User: The target is the SPOC domain of human SPOC domain-containing protein 1.

Target sequence: WEGVLDMFSIKRFRARAQLVSGHSCRLVQALPTVIRSAGCIPSNIVWDLLASICPAKAKDVCVVRLCPHGARDTQNCRLLYSYLNDRQRHGLASVEHMGMVLLP

Starting minibinder: MTDDEIRRAARELEDEDSITAILISSKHFVEALKPILIRAYKEKGNERYYRFLKTNPVTVESLVPFALAIFDPSPEHERAAEAVIRRAEAQ

All structures and binding effects here come from computation, not measurement.

The first round changes the binder by S26P and H28A. What happens?

Model: Predicted binding is about the same, so the start remains the incumbent. In helix 2, P26 rests against target H97 and M98, whereas serine only grazed H97. A28 loses most of histidine's contact with target A56 and D60, so gain and loss may cancel.

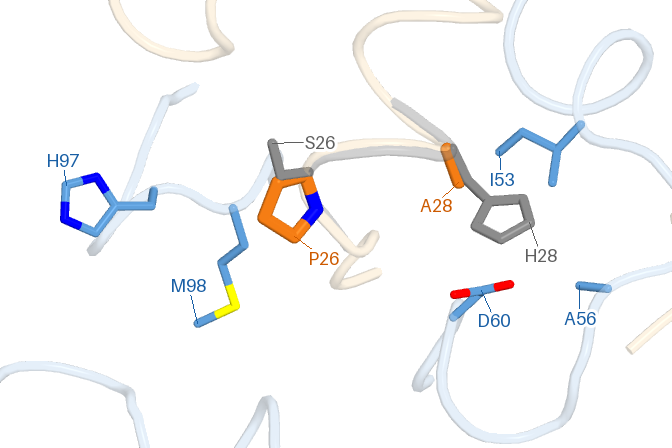
S26P and H28A near target A56, D60, H97 and M98, with old side chains gray, new ones orange and target residues blue. Here and below, any dashes link polar atoms that lie close in one sampled model; the text follows the consensus of the predictions, so the two can differ.

User: What about M1Q with S25A?

Model: The result is an equivalent predicted binder and is not kept. M1 brushed target C54, while Q1 has no steady partner. Loop residue A25 loses serine's hydrogen bond to target D60 but keeps the backbone pairing, which may matter more.

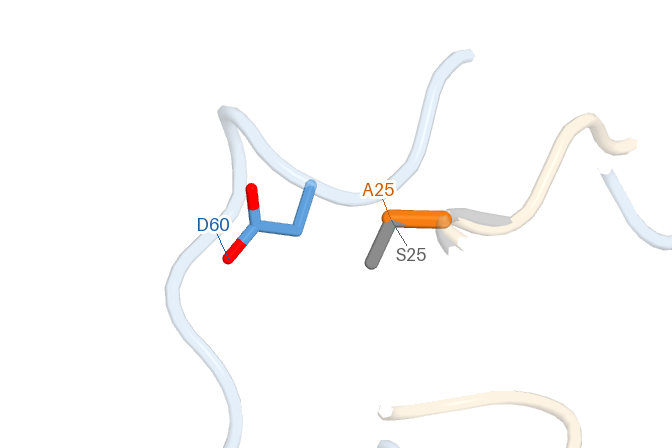
S25A beside target D60.

User: And A9L with S18D?

Model: Predicted binding holds level, and the incumbent stays. L9 in helix 1 reaches target S21, where alanine had no stable contact. In the loop, D18 replaces a hydrogen bond to target R65 with a salt bridge and loses contact with target C67, perhaps an even trade.

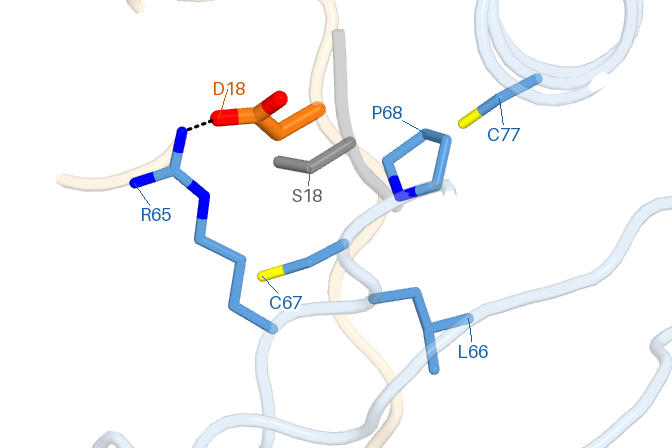
S18D with target R65, C67 and their neighbours.

User: How do E14R and D15S fare?

Model: They give a slightly better predicted binder, which becomes the incumbent. In the loop after helix 1, E14 had no steady partner, but the longer arginine hydrogen-bonds to target N85. S15 gives up aspartate's salt bridge with target R65. The new bond may outweigh that loss, though neither change is tested alone.

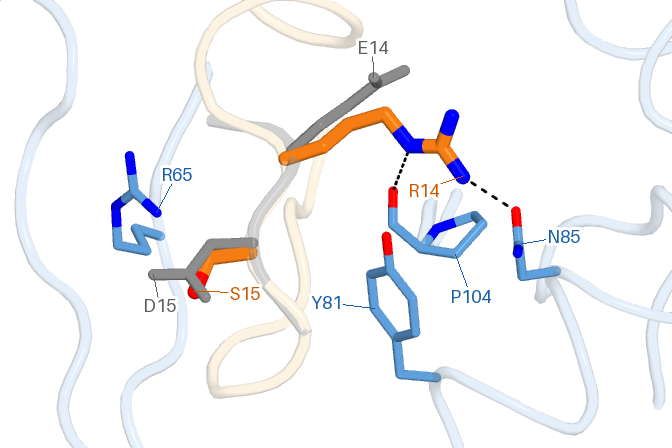
E14R and D15S near target R65, Y81 and N85.

User: What does H28A do by itself?

Model: It makes no appreciable difference to predicted binding and is set aside. Alanine still touches target D60 but no longer target A56, suggesting that the histidine ring is dispensable.

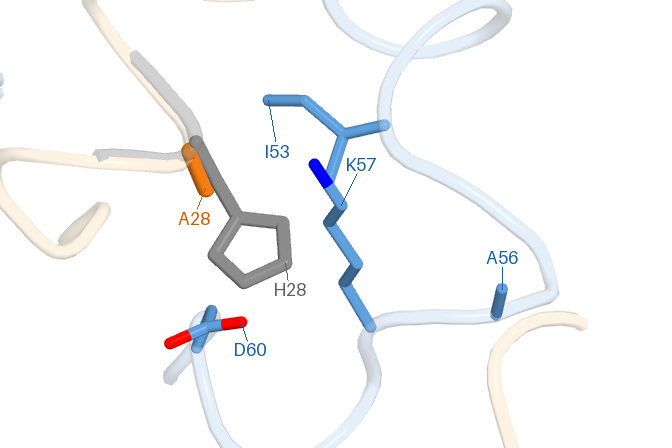
H28A with target I53, A56, K57 and D60.

User: What about E61S?

Model: This is probably a poorer predicted binder, so E61 stays. From helix 4, glutamate lies against target H97 and hydrogen-bonds to both its side chain and backbone. Serine seems too short to do the same and merely skims target S94.

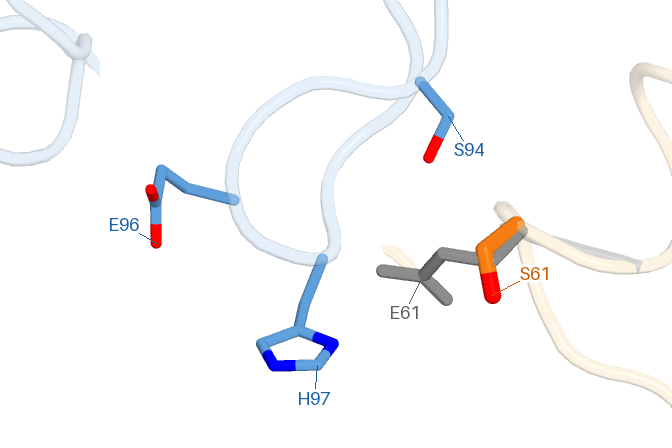
E61S near target S94, E96 and H97.

User: Suppose A10V is combined with H28A?

Model: A better predicted binder results, and both changes carry forward. In helix 1, A10 scarcely reached target W47 and L103, whereas valine's branched, nonpolar side chain nestles against both. Binder I6 also gains contact with target W47. A28 again keeps only target D60. Since H28A alone was neutral on the same incumbent, A10V is the likely source of the gain.

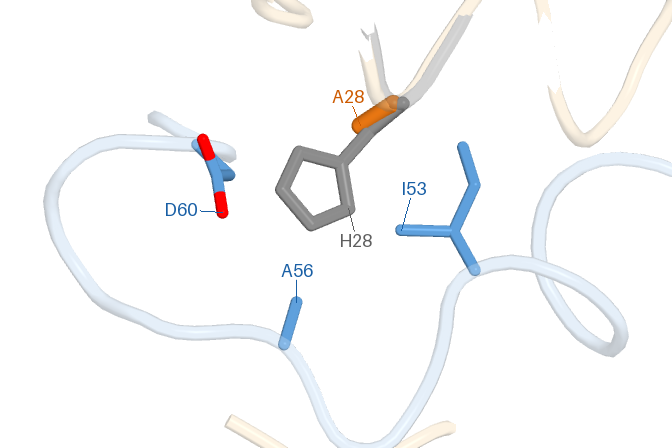
H28A beside target I53, A56 and D60.

User: How about S26P with L33M?

Model: The pair makes a poorer predicted binder and is dropped. In helix 2, proline firms up a marginal contact with target H97, and methionine lies against target L49 as leucine did. These contacts do not explain the decline.

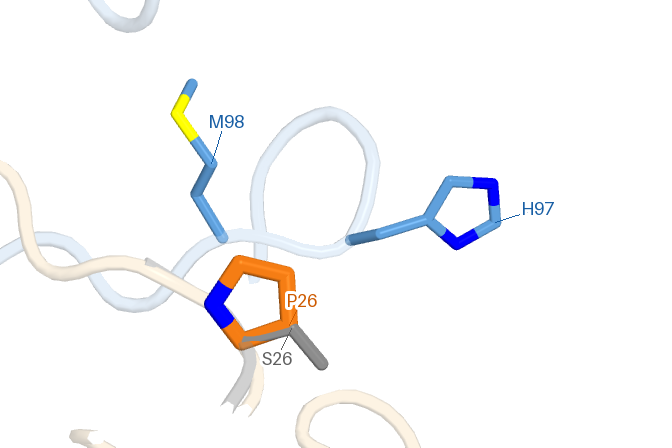
S26P beside target H97 and M98.

User: And S26P with A9L?

Model: This design is a slightly better predicted binder and takes over as incumbent. L9 meets target V63, where alanine had no steady contact, and P26 again settles against target H97. Added nonpolar contact may help, but each change has appeared in other pairs without benefit, so neither earns the credit alone.

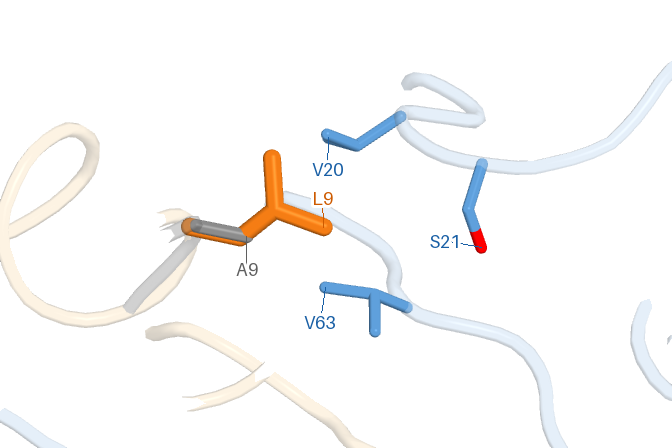
A9L near target V20, S21 and V63.

User: What comes of A28E and V60P?

Model: They yield a slightly poorer predicted binder, which is not kept. E28 still touches target D60 but now brings a negative charge next to it. In helix 4, P60 retains valine's contacts with target H97 and M98 while losing target S94. Either the repulsion or the lost packing could be responsible.

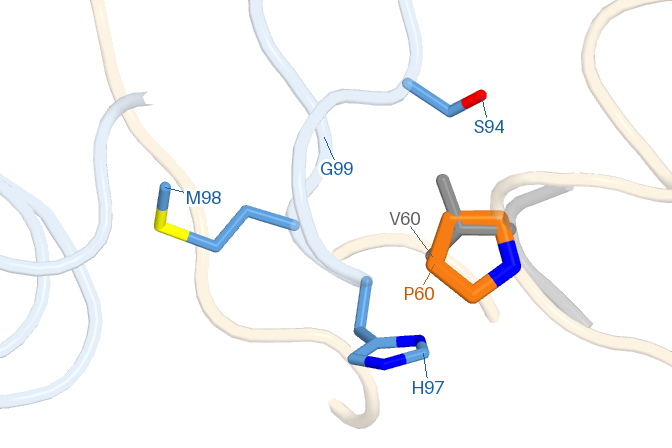
V60P with target S94, H97, M98 and G99.

User: What does L33M do alone?

Model: Predicted binding is essentially unchanged, so L33 stays. Both hydrophobic side chains cover target L49. The decline in round eight may therefore reflect that particular combination more than methionine itself.

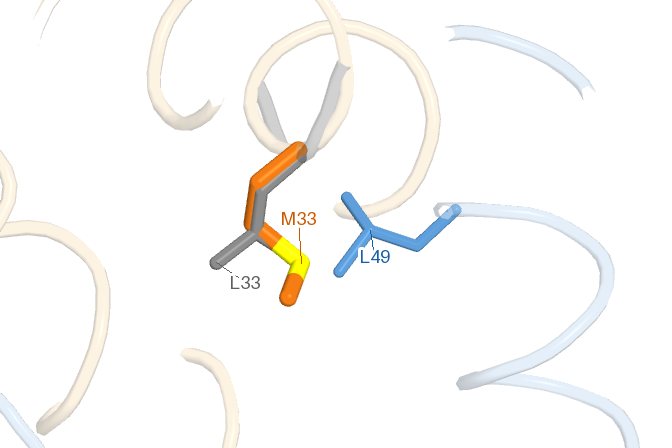
L33M beside target L49.

User: How do R14L and E61T fare together?

Model: They produce a far poorer predicted binder, and the incumbent stands. R14 had been hydrogen-bonding to target Y81 and N85. Leucine has no polar tip, leaving a backbone bond to target Y81 and contact with target P104. T61 bonds to target S94 but abandons glutamate's hold on target H97. Both losses plausibly contribute, in unknown shares.

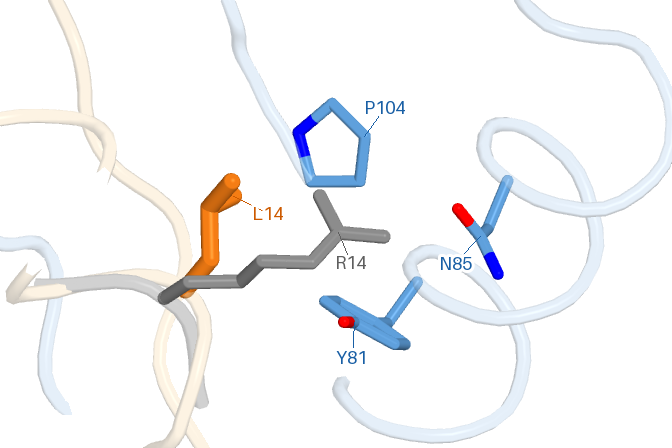
R14L near target Y81, N85 and P104.

User: What about R7M?

Model: It is neither a better nor a poorer predicted binder, and R7 remains. Methionine in helix 1 leans on target W47 as arginine did, suggesting that this contact relies on a long side chain more than on charge.

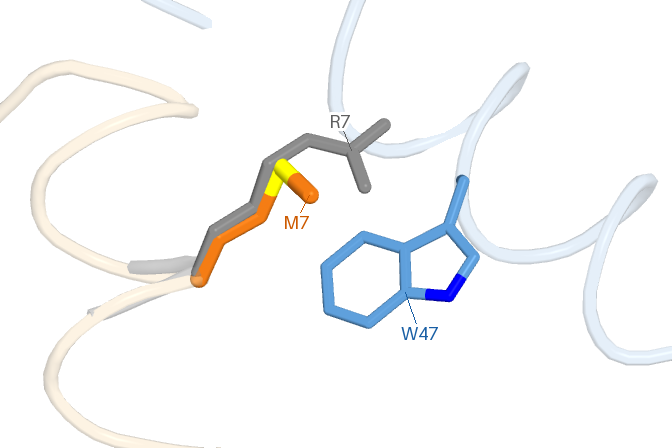
R7M beside target W47.

User: And D3A?

Model: That gives a slightly better predicted binder, the new incumbent. Near the start of helix 1, aspartate touched target A51 and C54, while alanine keeps only C54. No new contact explains the gain, though removing a charge from a largely nonpolar patch may help.

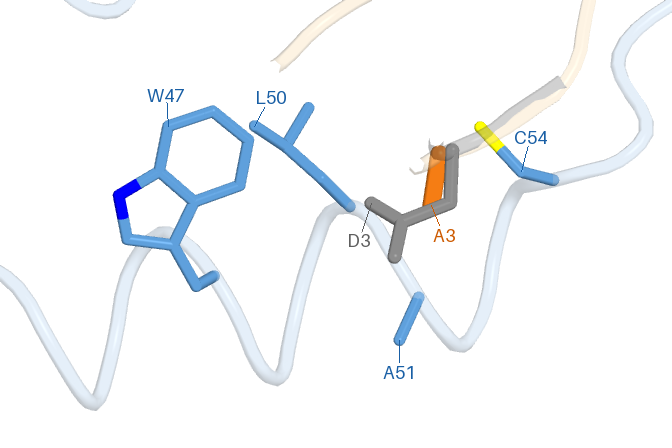
D3A with target W47, L50, A51 and C54.

User: What happens with R7M and I36D?

Model: The design is a poorer predicted binder, so neither change is kept. M7 still meets target W47. In helix 2, I36 sat against target D48 and L49, which aspartate hardly reaches. As R7M alone was neutral earlier, I36D is the likely cause: it removes hydrophobic packing and puts an acid near target D48.

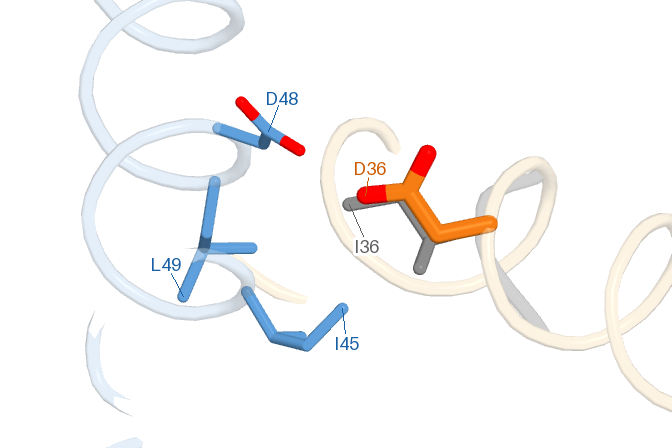
I36D near target I45, D48 and L49.

User: Which design is best overall?

Model: The incumbent from round fourteen, carrying D3A, A9L, A10V, E14R, D15S, S26P and H28A, is a far better predicted binder than the start, and its interface is modelled with confidence.

Final sequence: MTADEIRRLVRELRSEDSITAILISPKAFVEALKPILIRAYKEKGNERYYRFLKTNPVTVESLVPFALAIFDPSPEHERAAEAVIRRAEAQ

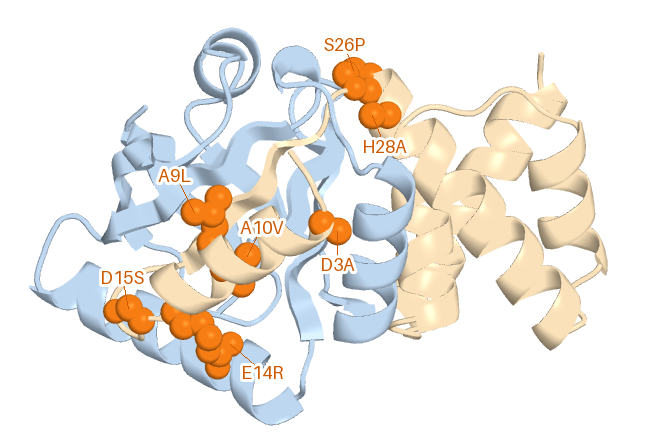
The final complex, with the target pale blue, the binder pale orange and side chains that differ from the start as orange spheres.

User: What does this target want from a binder?

Model: The predictions favor a central binder strand, I19 to I24, that pairs with the target's backbone and supplies hydrophobic side chains: I19 against target L80 and Y81, I22 against target L50 and V101, and L23 against target L27 and L31. Binder F29, V64, L68 and F71 extend this nonpolar surface. None of these was varied, so their importance is inferred from the modelled structure.

Among the binder positions tested, the predictions favor a compact hydrophobe such as valine at 10, against target W47 and L103, and a nonpolar residue at 36, against target L49. Long polar side chains appear to suit two sites: arginine at 14 for target Y81 and N85, and glutamate at 61 for target H97. Alanine is slightly preferred to aspartate at 3, position 28 tolerates alanine, and 7 and 33 each accept methionine as a lone change.

The changes to avoid, judged mostly from paired results, are acids at binder 28 or 36, near target D60 and D48, short side chains at 61, and loss of the hydrogen-bonding side chain at 14.